Q: The target is a hemerythrin domain-containing protein from Gordonia jinghuaiqii: MPLLRDYTAEHERVVNFGGDAVRALDAGDLDRARDLAGRLADELRSHWRGEEDGLFAQLLDTEHDLFVEYIDPLVAEHRELGAFLASMDLADPADEDRFRDAVFALHLHIAKEEDALFPASVTTLDGDQWDAAIAAWHRAHPGEKMLETGI

The starting minibinder is: SRAAEEFLKEIRKKLKEAEEKFLSGELDFEEVRKIVLEILYEAPRERKENGWSLDDAWEILKEPSKLIMEVIEAEEEDEDDDDRRRRRRR

The predicted pose of the binder on its target:
Amino acid sequence: MPLLRDYTAEHERVVNFGGDAVRALDAGDLDRARDLAGRLADELRSHWRGEEDGLFAQLLDTEHDLFVEYIDPLVAEHRELGAFLASMDLADPADEDRFRDAVFALHLHIAKEEDALFPASVTTLDGDQWDAAIAAWHRAHPGEKMLETGI
Amino acid sequence: SRAAEEFLKEIRKKLKEAEEKFLSGELDFEEVRKIVLEILYEAPRERKENGWSLDDAWEILKEPSKLIMEVIEAEEEDEDDDDRRRRRRR
């Protein structure tokens, strides 16, 4: 499943940005933490658009009653984290604490996708639906190439 | 929840039987996929009737996902065997 490898690689990058931002906060390097958190937010935005317009849309179109109970909470988590990253001030200790919690929660969010939702999608989607999800990935990542297949 | 745990025990039994039949050659990939789909279709009804937590629902989705990944890996291994004719050491 080529698309799922691209999603997983995106997950690895955002986990790394989040972890590096936390380490910068631990070191008192607020400028570096803000830069890394900005990169985290940018990566998540493209990643979520690809997921939501691609895989999630295909699952809801094909097996709505099965997948809505999983997808709606995941999308709500996307919206909450995205809004927080856009409004937070890492110089504020309360926002610093929330950011640390958010980085931890991102790992739990990713595990739900990688350990359960992605494999279930392999069970339910056919080639035309995978092609539609890949097209959505390209719209979310203009000018980028997929890892296994290229553009 | 206790209801989710009981459903989980039931599907683990069904999934174990399906796995054994797949390994013996009694079931192919499509037959395993249909069994997994049937389990996945039962889950929303059971959740509505028994009030599972969201965490319970995620565990219930994860169990059949493990079998599907195992079956997919076995199918990919068969395709890789055809491609292995050009091994690095050869």
């Amino acid at each position: 499943m080529p698309l799922l490898r691209d999603y997983t690689a995106e997950h690895e990058r955002v986990v790394n940005f989040g972890g590096d931002a936390v380490r910068a906060l631990d070191a008192g390097d607020l400028d570096r933490a803000r830069d890394l958190a900005g990169r985290l937010a940018d990566e998540l935005r493209s990643h979520w658009r690809g997921e939501e317009d691609g895989l999630f849309a295909q699952l809801l179109d094909t097996e709505h009653d099965l997948f809505v109970e999983y997808i709606d909470p995941l999308v709500a988590e996307h919206r909450e984290l995205g809004a927080f990253l856009a409004s937070m001030d890492l110089a504020d200790p309360a926002d610093e604490d929330r950011f640390r919690d958010a980085v931890f929660a991102l790992h739990l969010h990713i595990a739900k996708e990688e350990d359960a939702l992605f494999p279930a999608s392999v069970t339910t989607l056919d080639g035309d639906q995978w092609d539609a999800a890949i097209a959505a990935w390209h719209r979310a990542h203009p000018g980028e190439k997929m890892l296994e297949t290229g553009i | 929840s206790r209801a989710a745990e009981e459903f989980l025990k039931e599907i683990r039994k069904k999934l174990k039987e399906a796995e054994e039949k797949f390994l013996s050659g009694e079931l192919d990939f499509e037959e395993v996929r249909k069994i997994v789909l049937e389990i996945l279709y039962e889950a929303p009804r059971e959740r509505k009737e028994n009030g599972w937590s969201l965490d319970d629902a995620w565990e219930i989705l994860k169990e059949p996902s493990k079998l599907i990944m195992e079956v997919i890996e076995a199918e990919e291994e068969d395709e890789d065997d055809d491609d292995r004719r050009r091994r690095r050491r050869r």

All structures and binding outcomes here are computed rather than measured.

The first trial is Tyr41→Arg in the binder's second helix, where the tyrosine hydrogen-bonds to target Glu63 and rests against it and Leu66. What happens?

A: Predicted binding is much stronger, and this becomes the baseline. Arg41 gives up the Leu66 contact but forms a salt bridge with Glu63, suggesting that this acidic spot prefers a positive partner.

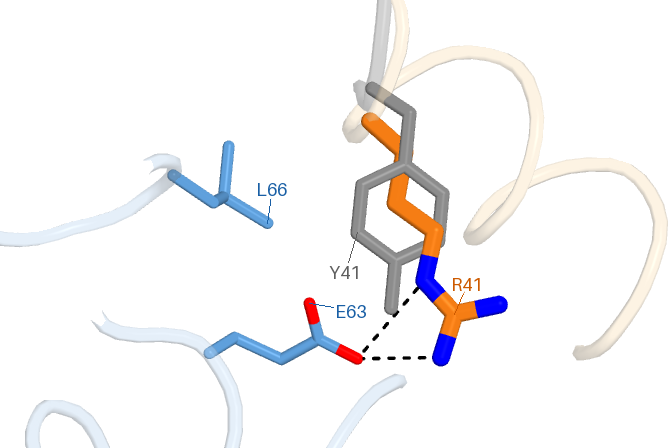
Tyr41→Arg near target Glu63 and Leu66, with the old side chain gray, the new one orange and target residues blue. Only one of the repeated predictions is pictured each time, with dashes for its possible hydrogen bonds; the text goes by what most predictions agree on, which may be fewer bonds.

Q: What about Arg33→Ile, Arg41→Ala and Ala57→Asn? Arg33 hydrogen-bonds to target Thr123's backbone, Arg41 pairs with Glu63, and Ala57, in the third helix, bonds through its backbone to target Tyr70.

A: The variant scores far below the baseline. Ile33 still touches Thr123 and Asn57 keeps the Tyr70 bond, but the Thr123 hydrogen bond and Glu63 bridge disappear. Those losses may outweigh a new bridge from binder Lys48 to target Asp65.

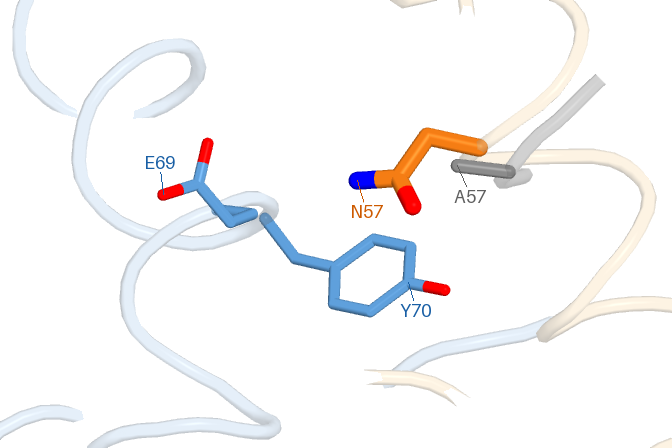
Ala57→Asn beside target Glu69 and Tyr70.

Q: Next come Arg47→Val, Ala57→Glu and Leu61→Lys. Arg47 bridges to target Glu69, Ala57 meets Tyr70, and Leu61 nestles among target Tyr70, Ala116, Leu117 and Ala120.

A: The modelled interface deteriorates sharply. Val47 loses the bridge and Glu57 only grazes Glu69. Lys61 keeps Tyr70 and bonds to Glu69's backbone, but leaves the rest of the hydrophobic patch, which probably suits a charge poorly.

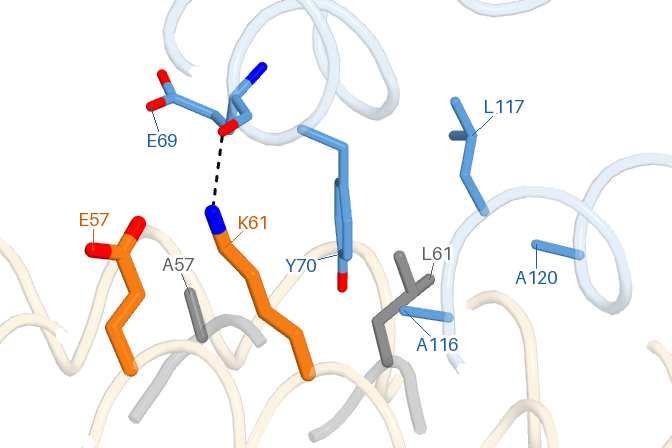
Leu61→Lys and Ala57→Glu with target Glu69, Tyr70, Ala116, Leu117 and Ala120.

Q: And Leu37→Phe, Leu54→Ile and Leu61→Glu? These leucines touch the target's Thr123, Pro73 and hydrophobic patch, respectively.

A: The calculation strongly disfavors them. It finds no reliable placement for the binder, so new contacts are unknown. Burying an acid at position 61 is one plausible cost.

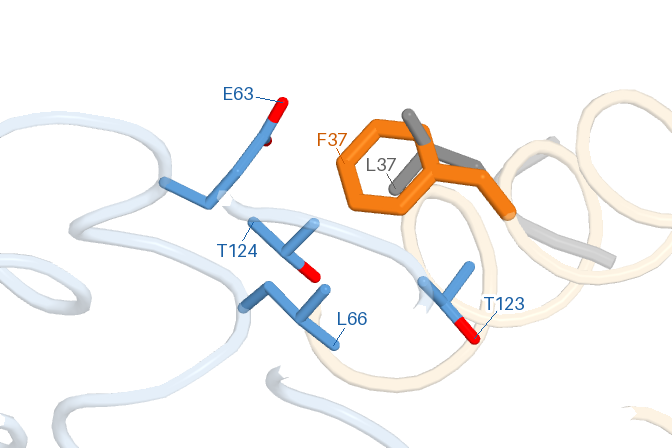
Leu37→Phe, overlaid on the baseline pose, near target Glu63, Leu66 and Thr123.

Q: How do Leu37→Ile, Ala57→Val and Leu61→Gln fare? The originals lie against target Thr123, Tyr70 and that same patch.

A: Predicted binding is much weaker, with no dependable pose. Glutamine may be too polar for the patch, and beta-branched isoleucine and valine suit helices less well, but the effects cannot be separated.

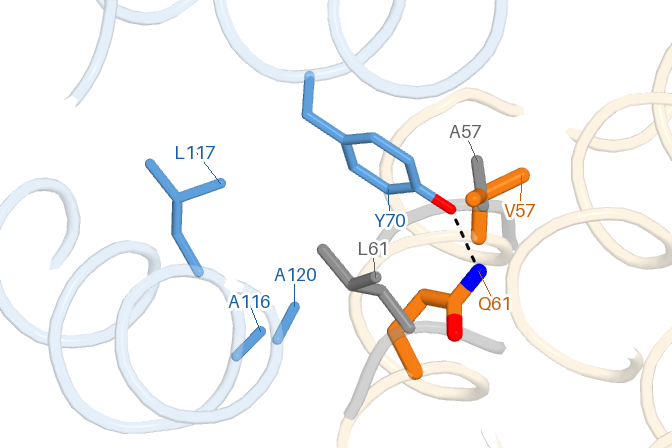
Leu61→Gln and Ala57→Val with target Tyr70, Ala116, Leu117 and Ala120.

Q: Consider Leu37→Tyr, Leu40→Phe and Ile68→Asn. Leu37 contacts target Thr123, Leu40 contacts target Leu66, and Ile68 brushes target Pro119, Val122 and Thr123.

A: This scores far below the baseline, and the binder's position is uncertain. The rings might crowd the interface, while asparagine removes a hydrophobic side chain from its edge.

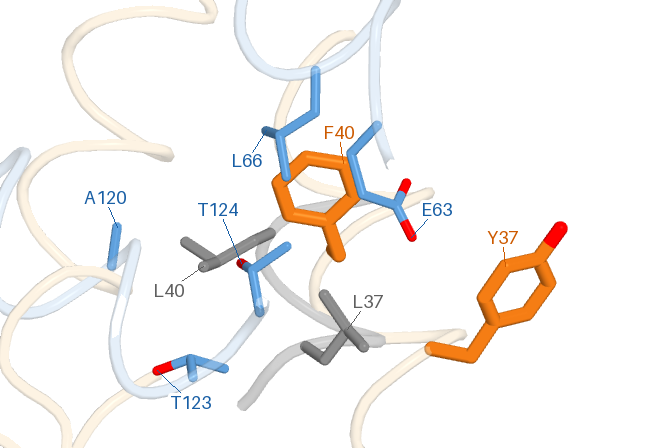
Leu40→Phe and Leu37→Tyr, overlaid on the baseline pose, near target Leu66, Ala120 and Thr123.

Q: What of Leu37→Lys, Lys48→Asp and Ser65→Gly? Leu37 touches target Thr123, Lys48 has no regular partner, and Ser65 bonds to target Ala116's backbone and touches Pro119.

A: The modelled interface improves, and all three changes enter the baseline. Lys37 still meets Thr123, presumably through its hydrocarbon stem. Gly65 loses the hydrogen bond and Asp48 sits near the like-charged target Glu69, so local contacts do not explain the gain. It may be indirect: binder Arg33 adds hydrogen bonds to the target backbone at Val122 and Leu125, as Arg47 does at Asp65.

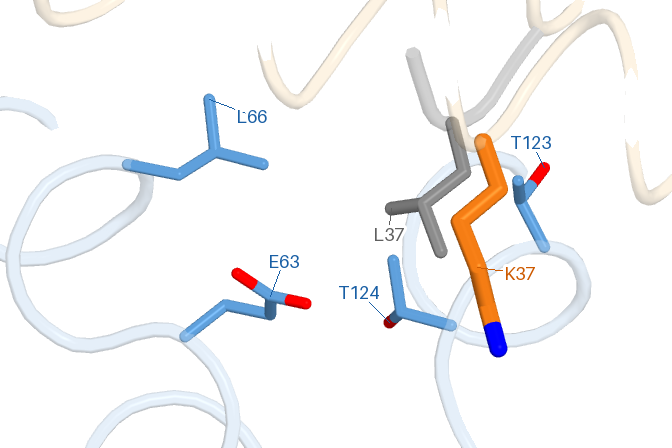
Leu37→Lys near target Glu63, Leu66, Thr123 and Thr124.

Q: The next trial combines Phe29→Met, Trp58→Tyr and Ile68→Met. Phe29 grazes target Val122, Ile68 rests on it, and Trp58 spans target Tyr70, Leu74, Lys112 and Ala116.

A: It is heavily disfavored by the calculation. Tyr58 bonds to Tyr70's backbone but no longer reaches Leu74, Met29 loses touch, and Met68 shifts to target Thr123. The smaller ring at 58 may cover this broad surface less well.

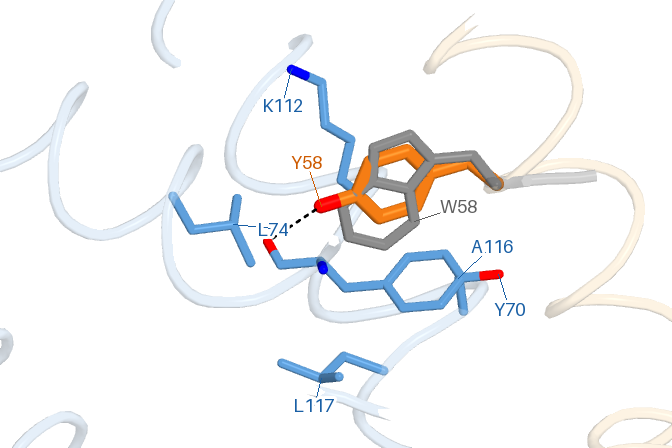
Trp58→Tyr among target Tyr70, Leu74, Lys112 and Ala116.

Q: What does Arg89→Trp do alone? Arg89, near the binder's C-terminus, makes no lasting target contact.

A: Predicted binding is about the same, and the baseline stays. Tryptophan finds no steady partner either, probably because it lies outside the interface.

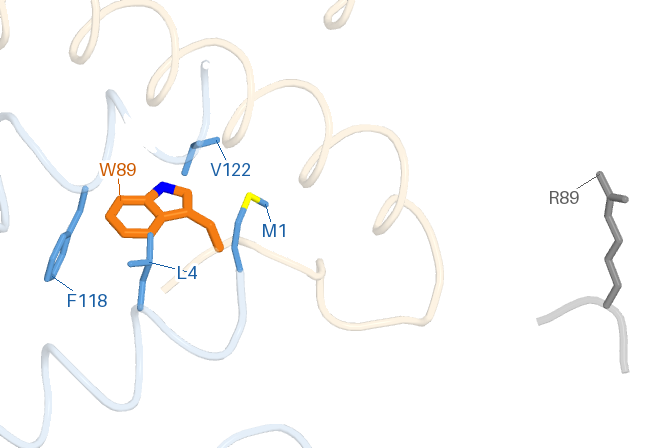
Arg89→Trp, with the old binder overlaid on the new pose, and target Met1, Leu4, Phe118 and Val122.

Q: And Val36→Phe, Ala57→Leu and Ile72→Gly? Their present target partners are Thr123, Tyr70 and Val122, respectively.

A: The modelled interface deteriorates greatly. Phe36 reaches further, to target Pro119 and Ala120, but Leu57 loses the backbone bond to Tyr70, which passes to binder Leu40. Gly72 leaves Val122, and binder Arg33 loses its bonds to Val122 and Leu125. Added bulk may shift how the helices sit.

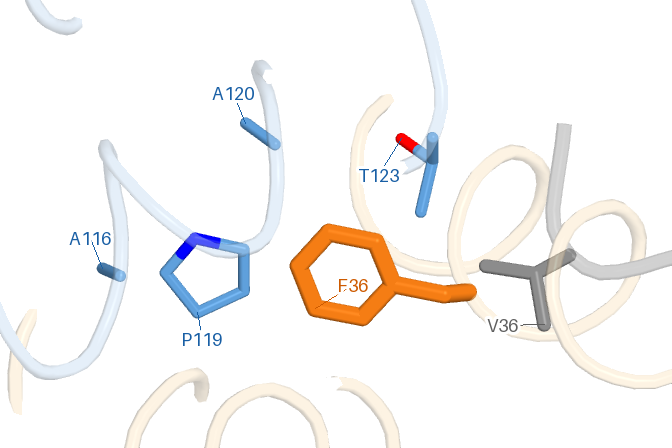
Val36→Phe with target Ala116, Pro119, Ala120 and Thr123.

Q: How about Lys37→Gln, Arg41→Met and Leu61→Tyr? Lys37 touches target Thr123, Arg41 bridges to Glu63, and Leu61 fills the hydrophobic patch.

A: Much weaker binding is predicted, and no trustworthy pose emerges. Methionine cannot form the salt bridge, and tyrosine may be too large for leucine's place.

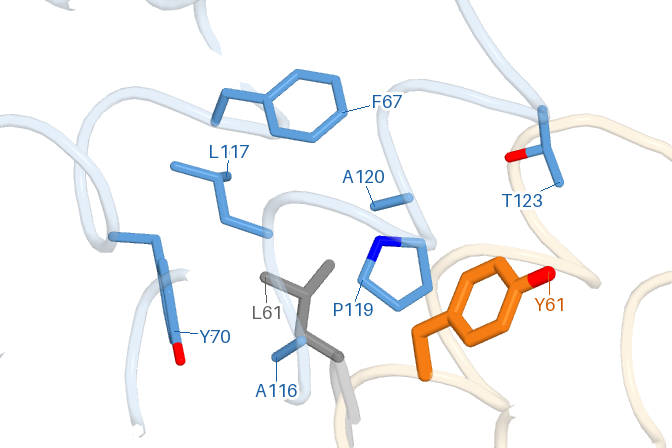
Leu61→Tyr among target Phe67, Tyr70, Ala116, Leu117 and Ala120.

Q: Take Arg47→Asn by itself. Arg47 pairs with target Glu69 and hydrogen-bonds to the backbone of target Asp65.

A: It scores below the baseline. Asn47 makes no steady contact, and binder Pro44 loses target Asp65 and Leu66, although binder Arg45 moves in. Since the change is isolated, arginine's reach and charge likely matter here.

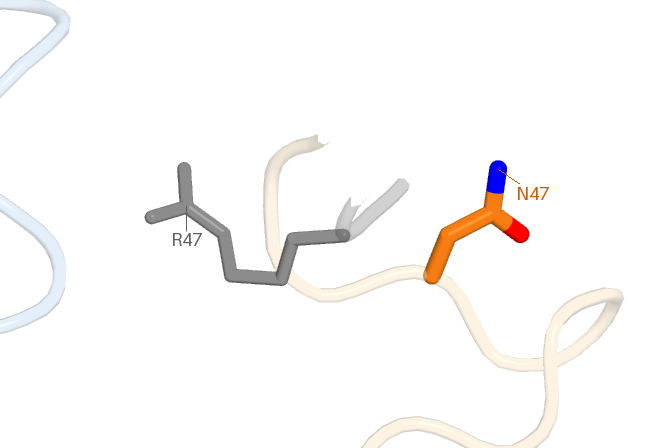
Arg47→Asn, with the old binder overlaid on the new pose and no target residue near enough to draw.

Q: What follows from Arg47→Tyr, Leu61→Tyr and Lys62→Asn? Arg47 holds target Glu69 and Asp65, Leu61 occupies the patch, and Lys62 lies along target Asp115 and Ala116.

A: The calculation disfavors this by a wide margin and cannot settle on a placement. Losing the charge at 47 and crowding at 61 would both fit earlier trials.

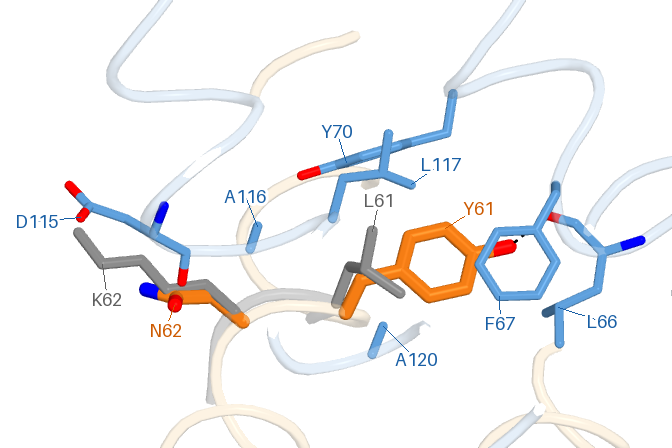
Leu61→Tyr and Lys62→Asn with target Tyr70, Asp115, Ala116 and Leu117.

Q: Now Val36→Glu, Pro44→Lys and Lys62→Ala. Val36 touches target Thr123, Pro44 target Asp65 and Leu66, and Lys62 target Asp115 and Ala116.

A: Predicted binding is stronger, making this the baseline. Lys44 keeps proline's contacts, adding a hydrogen bond to Asp65's backbone and a salt bridge with target Glu69. Glu36 retains Thr123, Ala62 retains Ala116, and binder Glu76 gains a bond to target Met1's backbone. Lysine plausibly suits both the acidic surface and the helix better than proline, though its contribution is not isolated.

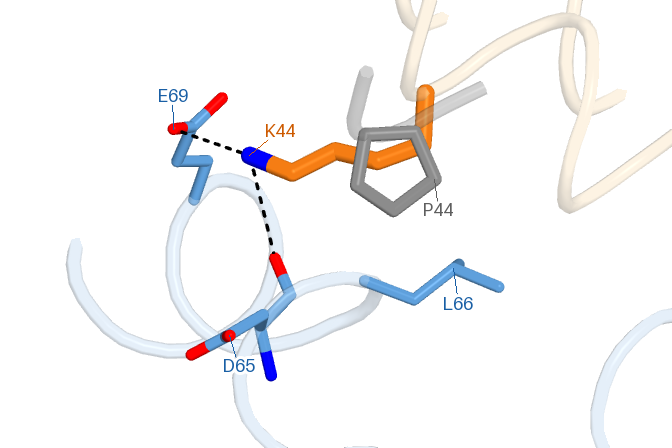
Pro44→Lys beside target Asp65, Leu66 and Glu69.

Q: What about Leu40→Ile, Ala43→Leu and Asn50→His? Leu40 now rests on target Thr123, while the others have no consistent target contact.

A: The variant scores far below the baseline. Without a reliable pose, contacts cannot explain why; branching at 40 or bulk at 43 might disturb the binder's own packing.

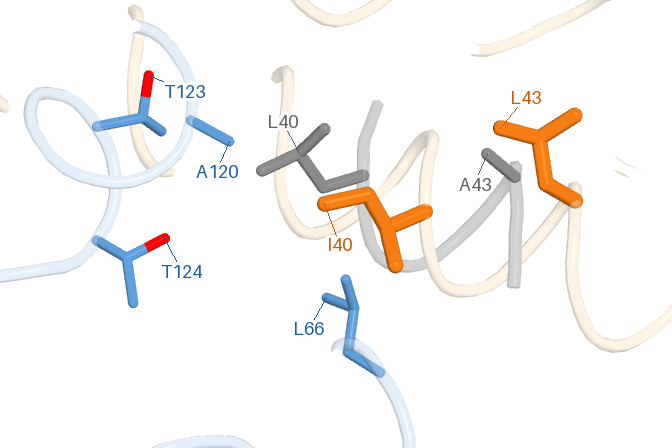
Leu40→Ile and Ala43→Leu, overlaid on the baseline pose, near target Leu66, Ala120 and Thr123.

Q: Which design comes out best overall?

A: The one carrying Val36→Glu, Leu37→Lys, Tyr41→Arg, Pro44→Lys, Lys48→Asp, Lys62→Ala and Ser65→Gly. Its interface is modelled confidently, and predicted binding is far stronger than at the start. Its sequence is: SRAAEEFLKEIRKKLKEAEEKFLSGELDFEEVRKIEKEILREAKRERDENGWSLDDAWEILAEPGKLIMEVIEAEEEDEDDDDRRRRRRR

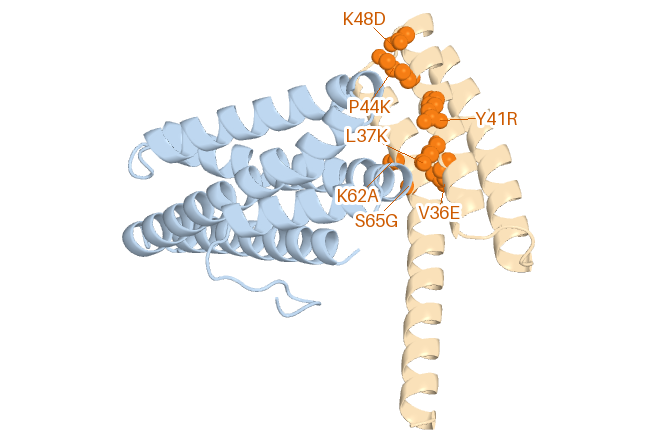
The final complex, with the target pale blue, the binder pale orange and side chains that differ from the start as orange spheres.

Q: What does this target want from a binder?

A: The predictions favor long, positive side chains at binder positions 41, 44 and 47, facing target Glu63 and Glu69. Single changes support this at 41 and 47. They also favor keeping binder Arg33, which bonds to the target backbone around Thr123 and pairs with Asp126.

On the third helix, they favor a hydrophobic face: small Ala57 against target Tyr70, broad Trp58 reaching target Leu74, Leu61 in the patch, and Ile68, Met69 and Ile72 over target Pro119 and Val122.

Designs with polar, charged or aromatic replacements for Leu61, larger residues at 57, or substitutes for Leu40 are disfavored, although those changes always come with others. The calculations suggest avoiding them, along with removing the positive charges that meet the target's glutamates.